# Editing an antibody Fv against a Streptosporangiaceae transcriptional activator

The target was a transcriptional activator from Streptosporangiaceae, possibly a single domain of the full protein. The antibody Fv addressed a largely helical surface interrupted by short loops.

Target sequence: MLTEADEAARHAPNLALGYGHVPIYKMGVSIVLGDAGTAIDHAKEVVPNQIPTLERRGSYYTGIAEAYTLWGKTDRAVRALLIAEKIAPSEVRRSGTRQVITELLHRDPHSKLSGLRGLARRVGVTL

Starting Fv: VH: QVQLVQSGAEVKKPGASVKVSCKAFGYTSTRQAIHWVRQAPGQGLEWVGWIITYRGITNYAQKFQGRVTMTRDTSISTAYMELSRLRSDDTAVYYCARGGYRQFLMAIWGQGTMVTVSS VL: DIQMTQSPSSVSASVGDRVTIACRASESIDDDLNWYQQRPGKAPQLLIYAASTLESGVPSRFSGSGSGTDFTLTINSLQPEDFATYYCQQGYRPRSTFGGGTKLEIK

Folding the sequences together gives this model.
Amino acid sequence: MLTEADEAARHAPNLALGYGHVPIYKMGVSIVLGDAGTAIDHAKEVVPNQIPTLERRGSYYTGIAEAYTLWGKTDRAVRALLIAEKIAPSEVRRSGTRQVITELLHRDPHSKLSGLRGLARRVGVTL
Amino acid sequence: QVQLVQSGAEVKKPGASVKVSCKAFGYTSTRQAIHWVRQAPGQGLEWVGWIITYRGITNYAQKFQGRVTMTRDTSISTAYMELSRLRSDDTAVYYCARGGYRQFLMAIWGQGTMVTVSS
Amino acid sequence: DIQMTQSPSSVSASVGDRVTIACRASESIDDDLNWYQQRPGKAPQLLIYAASTLESGVPSRFSGSGSGTDFTLTINSLQPEDFATYYCQQGYRPRSTFGGGTKLEIK
Repeated sequence: MLTEADEAARHAPNLALGYGHVPIYKMGVSIVLGDAGTAIDHAKEVVPNQIPTLERRGSYYTGIAEAYTLWGKTDRAVRALLIAEKIAPSEVRRSGTRQVITELLHRDPHSKLSGLRGLARRVGVTL
Repeated sequence: QVQLVQSGAEVKKPGASVKVSCKAFGYTSTRQAIHWVRQAPGQGLEWVGWIITYRGITNYAQKFQGRVTMTRDTSISTAYMELSRLRSDDTAVYYCARGGYRQFLMAIWGQGTMVTVSS
Repeated sequence: DIQMTQSPSSVSASVGDRVTIACRASESIDDDLNWYQQRPGKAPQLLIYAASTLESGVPSRFSGSGSGTDFTLTINSLQPEDFATYYCQQGYRPRSTFGGGTKLEIK
């Protein structure tokens, strides 16, 4: 993982290492380590409108949704997914994000999370 | 519905190790943490650490770093806490607790395991 | 680590009384404050999570409030089964911490 990131940085450092790349990377590491709060702390170091591509900005929000799902703040997770969908619809269709949507559906048996089921339908996630 | 059942009481000498088990019955999520919390006689609750069974990721209170090891066996839904180089002030009831869907919440508690360390 | 300060350490009260217990965090923990009840000789039980949300089966005479650093647990119209020790706990950082506890005794 780190070796692959190092290789990418060497070949195209200025293009591959745009605004926010370090805190977004650290957010991902924190999620893997089970520390959603630190992941969100890293996300807060970033101004989303300064992220240069729509795909990366969408991925930033799907990362936030994954962190909030891990944390159990499911309303915030759904809000982040809906933002990600508006920015980069392809990002919410990726398998990792579809898994997050599936987990949120399991945690919402009484359909209290506004917007979740519509999103799930649009991306083809069913229980 | 969900129940945590811990291993029986232990009596140990200073310098020994103890391994307490915590078996989960009923539905469990591998993404929920299993916490270990101890309580010395007449004292408050002291957090020892947690393990997230999904990846075996652990986090320990600083005072227990180097003496505690938390593991799990997902095939039998059991978590373990091993405490080494026991001292008399490790005498306590040791609880396991399962996290809820909210991170670091202790939703369901085991019955407790008394560990007595005496010469 | 985030230090949790509970007050008072003990309180004497009568059945039917209203009791308020305070918990203060050394830094902001958003709403990630949980309350546990421990009856003598028993394991702790979750009472309130996310500062104000009652766990299933908890009587409505229990309520929690606060966010950031200052939190309270309130018990309206005390019942005999409410005489126990109460602990706050922050679930914000991975290294969880408990308050020192508040022992609620019958007067």

All structures and binding outcomes here were computed predictions, and none was measured. Numbering runs sequentially along each chain. Antibody residues are marked VH or VL, and unmarked residues belong to the target.

The starting model centred on target W71 and K73. VH Q103 and VL Y92 lay against the tryptophan, while VL D30, VL D31 and VL D32 formed salt bridges with the lysine. Around them, VH I57 rested on L33, VH Y101 on R107 and VL P94 on D35, and VL R93 paired with D41.

## Candidate 1: VH I52→M / VL D32→P

With VH I52→M / VL D32→P, the Fv was expected to bind less tightly than the starting design. VH I52 in CDR-H2 had only grazed G34, but VL D32 in CDR-L1 had hydrogen-bonded to W71 and paired with K73. The variant could not be placed reliably. Proline lacks the carboxylate and constrains the backbone, making it the likelier culprit, though the edits were not separated.

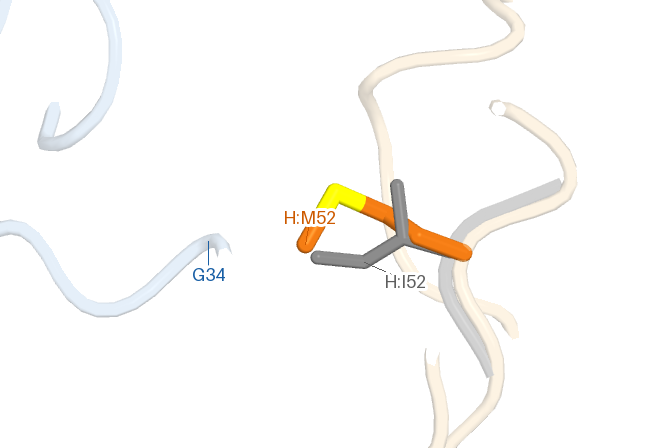
VH I52→M near target G34, superimposed on the earlier pose, with the old side chain gray, the new one orange and the target blue. Throughout, dashed lines are the polar contacts of just the one model drawn; the description keeps to bonds found in a majority of the models.

## Candidate 2: VH R102→Y / VH Q103→L

The predicted effect of VH R102→Y / VH Q103→L, both in CDR-H3, was a reduction in binding. VH R102 had lain against K73 despite their like charges. VH Q103 had hydrogen-bonded to the G34 backbone and, through its own backbone, to that of W71. No dependable pose emerged, but losing the glutamine amide may have outweighed any relief of repulsion.

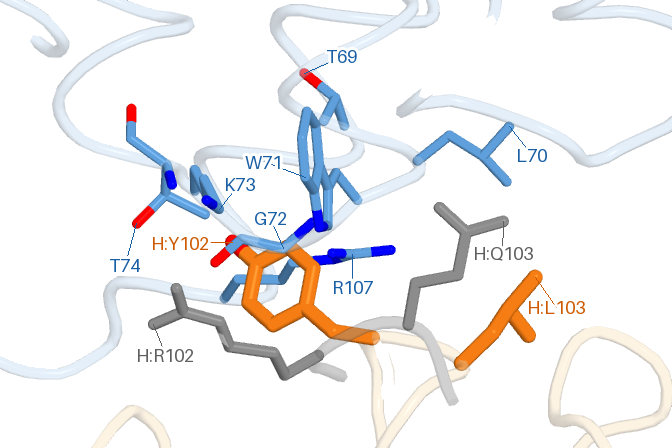
VH R102→Y / VH Q103→L on the earlier pose, beside target L70, W71, G72 and K73.

## Candidate 3: VL D30→Y / VL D32→V

Given VL D30→Y / VL D32→V, the candidate was expected to fall short of the starting design. VL D30 had formed salt bridges with K73 and R76, and VL D32 had engaged W71 and K73. The new contacts were uncertain, but stripping acidic groups from a loop facing a basic patch plausibly cost electrostatic attraction.

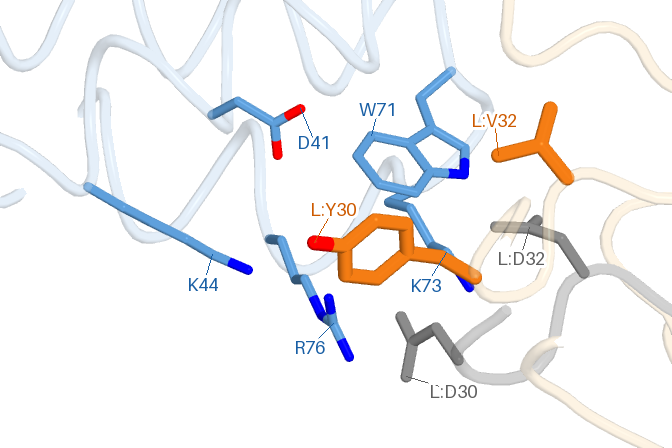
VL D30→Y / VL D32→V with target W71, K73 and R76.

## Candidate 4: VH Y101→K / VH Q103→Y

The VH Y101→K / VH Q103→Y pair was predicted to compromise affinity. VH Y101 had leaned on R107, and VH Q103 had reached between G34 and W71. The model settled on no clear arrangement. Lysine might have been repelled by the target arginine, or tyrosine might have been too bulky for the glutamine's place.

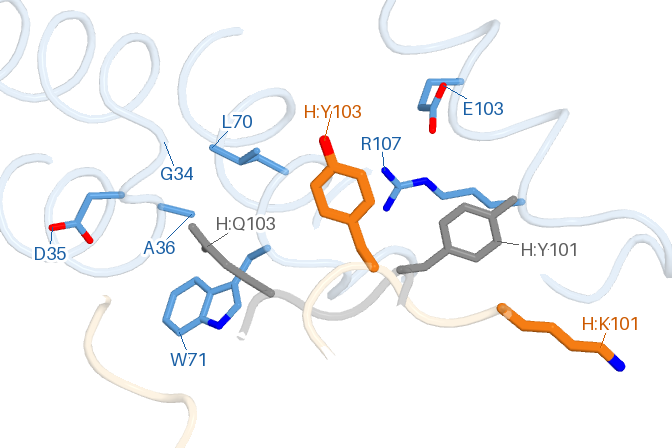
VH Y101→K / VH Q103→Y on the earlier pose, with target G34, W71 and R107.

## Candidate 5: VH Q103→V

With VH Q103→V alone, the Fv was expected to bind less tightly. Its pose was unresolved, but this edit isolated the position. Valine is branched close to the backbone and has no polar group to replace the glutamine's hydrogen bond to G34, so either its shape or its lack of polarity could have been responsible.

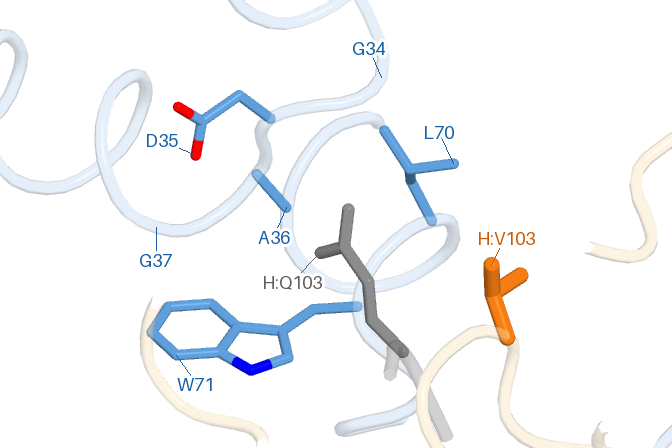
VH Q103→V on the earlier pose, among target G34, A36, L70 and W71.

## Candidate 6: VH Q103→M / VL D30→Q

Judged against the starting design, the computed effect of VH Q103→M / VL D30→Q was weaker binding. There was no trustworthy structure to inspect. Methionine offered roughly glutamine's reach without the amide that had bonded to G34, and VL Q30 lacked the charge that had attracted K73 and R76. Either loss could have mattered.

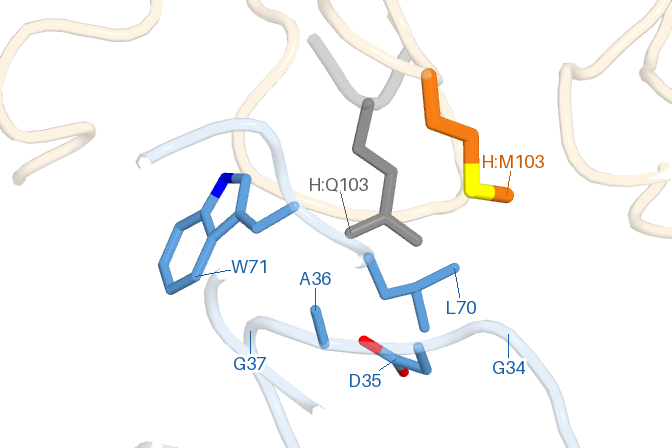
VH Q103→M on the earlier pose, near target G34, L70 and W71.

## Candidate 7: VH I52→N / VL D30→Y

Given VH I52→N / VL D30→Y, the variant was expected to trail the starting design. VH I52 had made only glancing contact with G34, whereas VL D30 had paired with K73 and R76. Losing those salt bridges was a reasonable explanation, although with the pose uncertain, a role for the isoleucine in supporting CDR-H2 could not be excluded.

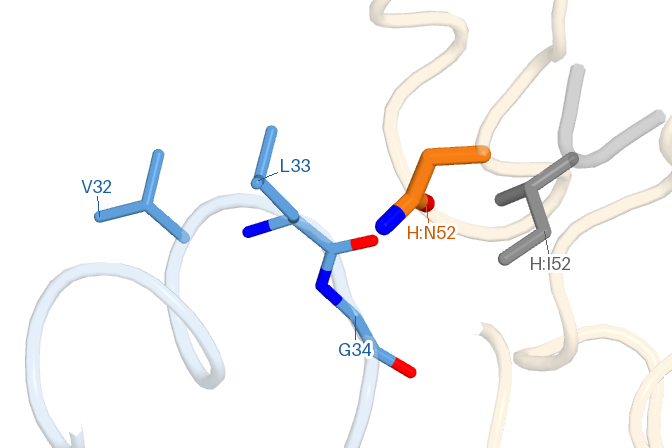
VH I52→N beside target V32, L33 and G34.

## Candidate 8: VH R102→L / VL D32→W

The VH R102→L / VL D32→W pair lowered predicted affinity. Both original residues had sat by K73, the arginine as a like charge and the aspartate as a salt-bridge partner. The variant found no convincing placement. Replacing a small acid with a bulky indole may have cost more than removing the arginine could return.

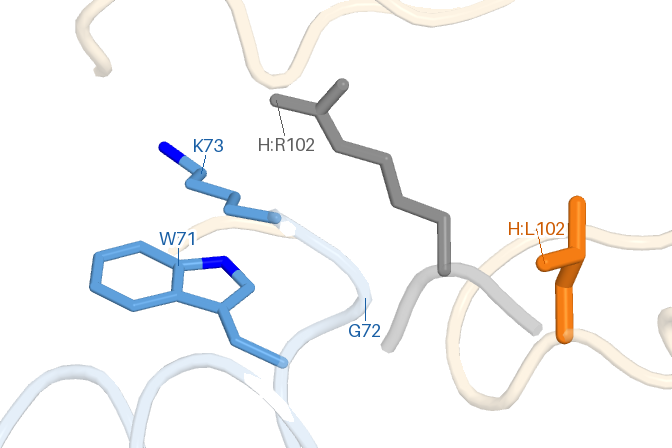
VH R102→L on the earlier pose, next to target W71, G72 and K73.

## Candidate 9: VL R93→K

With VL R93→K in CDR-L3, the prediction was that the Fv probably bound less tightly. The arginine had formed a salt bridge with D41. Lysine kept the charge but lacked the flat guanidinium group that matches a carboxylate well. That explanation remained tentative, since the new pose was unreliable, and the starting design was retained.

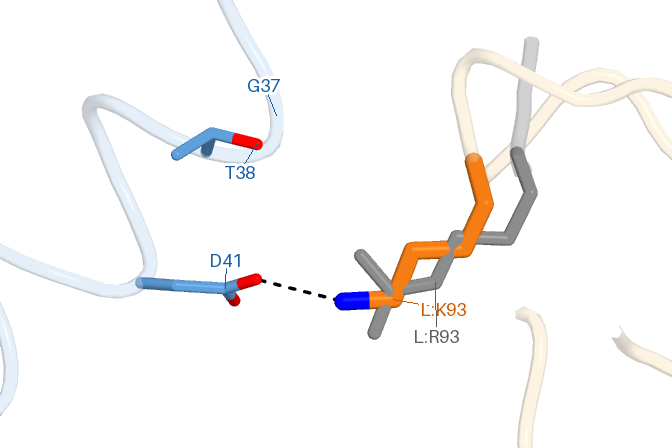
VL R93→K with target G37, T38 and D41.

## Candidate 10: VH R31→F / VL Y92→K

The predicted effect of VH R31→F / VL Y92→K was an improvement in binding. VH R31 in CDR-H1 had made no consistent contact, whereas the phenylalanine nestled against T69, L70, Q99 and E103. VL K92 gave up the tyrosine's contact with W71 and only brushed G37 and D41.

Elsewhere, VH Y54 gained a hydrogen bond to E66 and contact with Q99, and VH R55 formed a salt bridge with E66. VH I57 left L33, and VL D30 and VL D31 let go of K73. The aromatic ring plausibly anchored VH on the helices, though neither edit was tested alone. Both were carried forward.

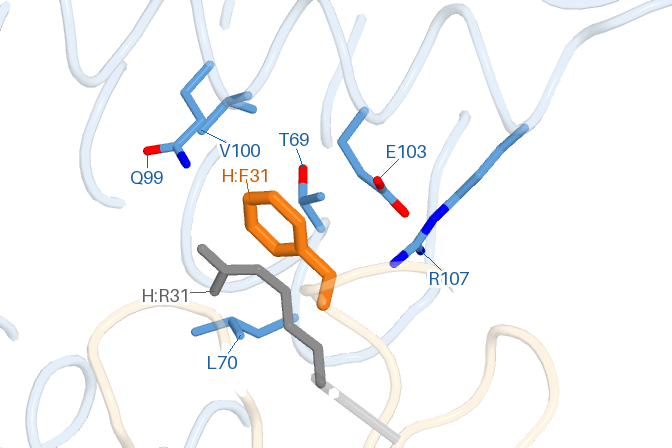
VH R31→F among target T69, L70, Q99 and E103.

## Candidate 11: VH Q103→N

Given VH Q103→N, the candidate was expected to surpass the best design so far by a wide margin. Asparagine kept the main-chain hydrogen bond with W71, ceased packing against that residue, and bonded to the backbone of L70 instead of G34.

VH R55 now touched V32, VH I57 returned to L33 and VH F104 met A36. VH F31 lost contact with L70, and the charge of VH R102 no longer sat close to K73. A shorter amide apparently let the surfaces settle together while preserving the hydrogen bonding that valine, leucine and methionine could not supply. The edit was kept.

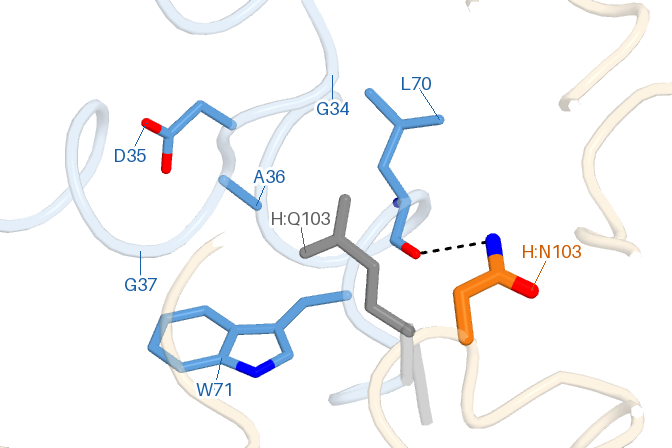
VH Q103→N with target G34, A36, L70 and W71.

## Candidate 12: VL K92→N / VL P94→V

The VL K92→N / VL P94→V pair severely compromised predicted affinity. In the best design so far, VL K92 had become well seated, lying against G37 and W71 with a main-chain hydrogen bond to G37 and a salt bridge to D41. Asparagine merely skimmed G37 and W71, and VL R93 lost a hydrogen bond to T38. Valine preserved the proline's contact with D35, so losing the lysine seemed the likelier cause.

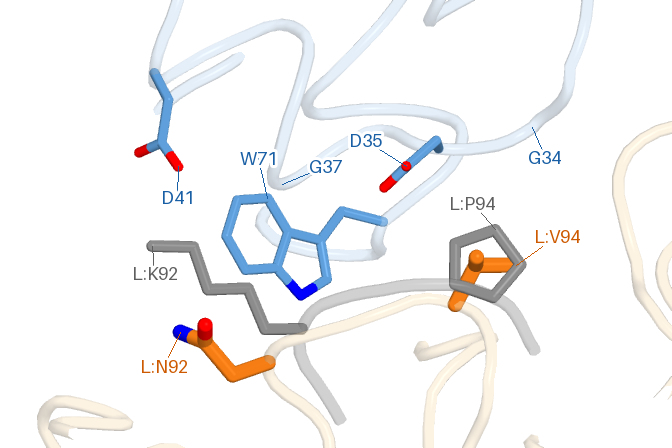
VL K92→N / VL P94→V near target D35, G37, D41 and W71.

## Candidate 13: VH R55→T

With VH R55→T, the Fv was expected to bind far less tightly. This CDR-H2 arginine had rested on V32 while pairing with E66. The variant gave no reliable pose, but threonine has neither the length nor the charge to do the same, which suggested that these contacts mattered greatly.

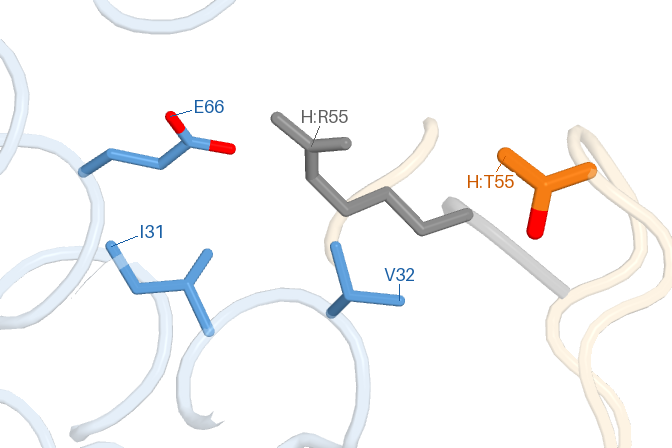
VH R55→T with target I31, V32 and E66.

## Candidate 14: VL P94→L

Judged against the best design so far, the modelled effect of VL P94→L was a reduction in binding. Leucine kept the contact with D35, added a backbone hydrogen bond to it and reached L33. However, VH N59 lost its hydrogen bond to the L33 backbone, and VH F104 left A36. With other contacts also gained in VH, the changes did not clearly explain the decline.

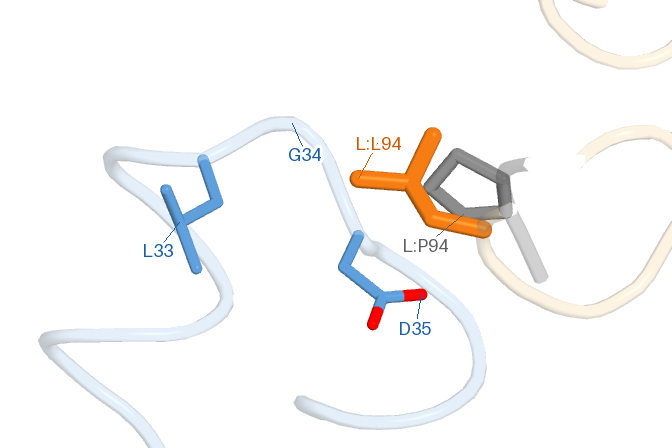
VL P94→L beside target L33, G34 and D35.

## Candidate 15: VH S29→V / VH Y101→S

Given VH S29→V / VH Y101→S, the variant was expected to fall far short of the best design so far. In CDR-H1, valine exchanged the serine's hydrogen bond to E103 for packing against E103 and H106. VH S101 scarcely reached G72 and R107, where the tyrosine had lain against R107.

VH Y27 gained a hydrogen bond to H106, but VH F31 lost Q99, VH I57 lost L33 and VH F104 lost A36, while VH R102 again approached K73. Either edit could have unsettled the wider interface.

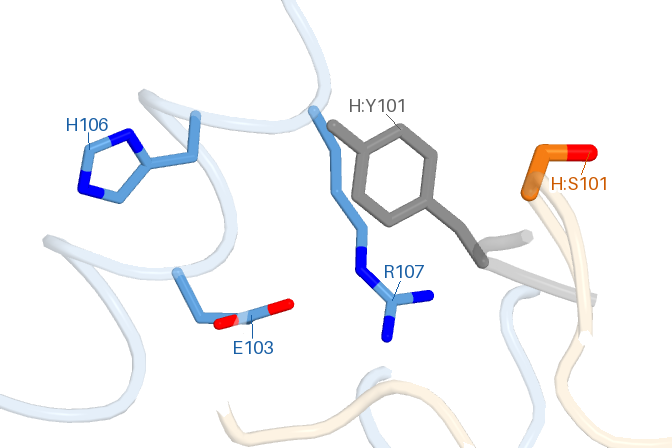
VH Y101→S near target E103, H106 and R107.

## Candidate 16: VH F104→Y / VL P94→H

The VH F104→Y / VL P94→H pair boosted predicted affinity. Tyrosine retained the phenylalanine's packing against A36 and W71 and added hydrogen bonds to the backbone of G34 and A36. Histidine stayed against D35 and bonded to it through both side chain and backbone, although VH N103 lost its main-chain bond with W71. Both edits appeared to satisfy polar groups in the same stretch of target without sacrificing packing. Their contributions were not separated, and both were kept.

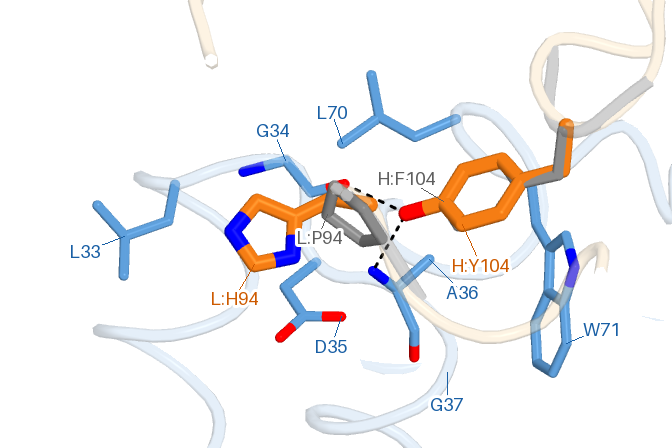
VH F104→Y / VL P94→H with target G34, D35, A36 and W71.

## The final design and what the target favored

Candidate 16 was the best overall and was predicted to bind far better than the start. It carried VH R31→F / VH Q103→N / VH F104→Y / VL Y92→K / VL P94→H.

Final Fv: VH: QVQLVQSGAEVKKPGASVKVSCKAFGYTSTFQAIHWVRQAPGQGLEWVGWIITYRGITNYAQKFQGRVTMTRDTSISTAYMELSRLRSDDTAVYYCARGGYRNYLMAIWGQGTMVTVSS VL: DIQMTQSPSSVSASVGDRVTIACRASESIDDDLNWYQQRPGKAPQLLIYAASTLESGVPSRFSGSGSGTDFTLTINSLQPEDFATYYCQQGKRHRSTFGGGTKLEIK

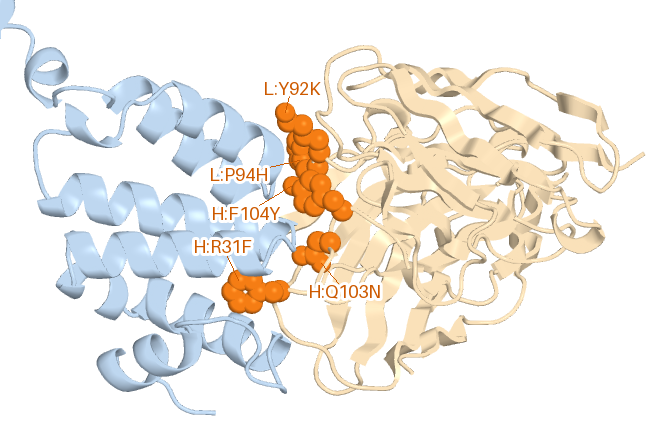
The final complex, with the target pale blue, the Fv pale orange and side chains that differ from the start as orange spheres.

The predictions favored a short amide at VH 103, bonding to the L70 backbone, and an arginine at VH 55, spanning V32 and E66. Single edits supported these most directly. Paired edits pointed to aromatic rings at VH 31, against T69, Q99, V100 and E103, and at VH 101, against R107. They also favored rings able to hydrogen-bond at VH 104 and VL 94, facing G34 to A36.

Complementary charge was favored on VL, with lysine at VL 92 and probably arginine at VL 93 facing D41, and aspartate at VL 32 facing K73. Replacing VL D30 also accompanied predicted losses, but only in pairs and before the interface shifted to leave it near the like-charged D41.

The predictions argued against hydrophobic or bulky residues at VH 103, small replacements at VH 55 or VH 101, aliphatic replacements at VL 94, and giving up established salt bridges for hydrophobic bulk.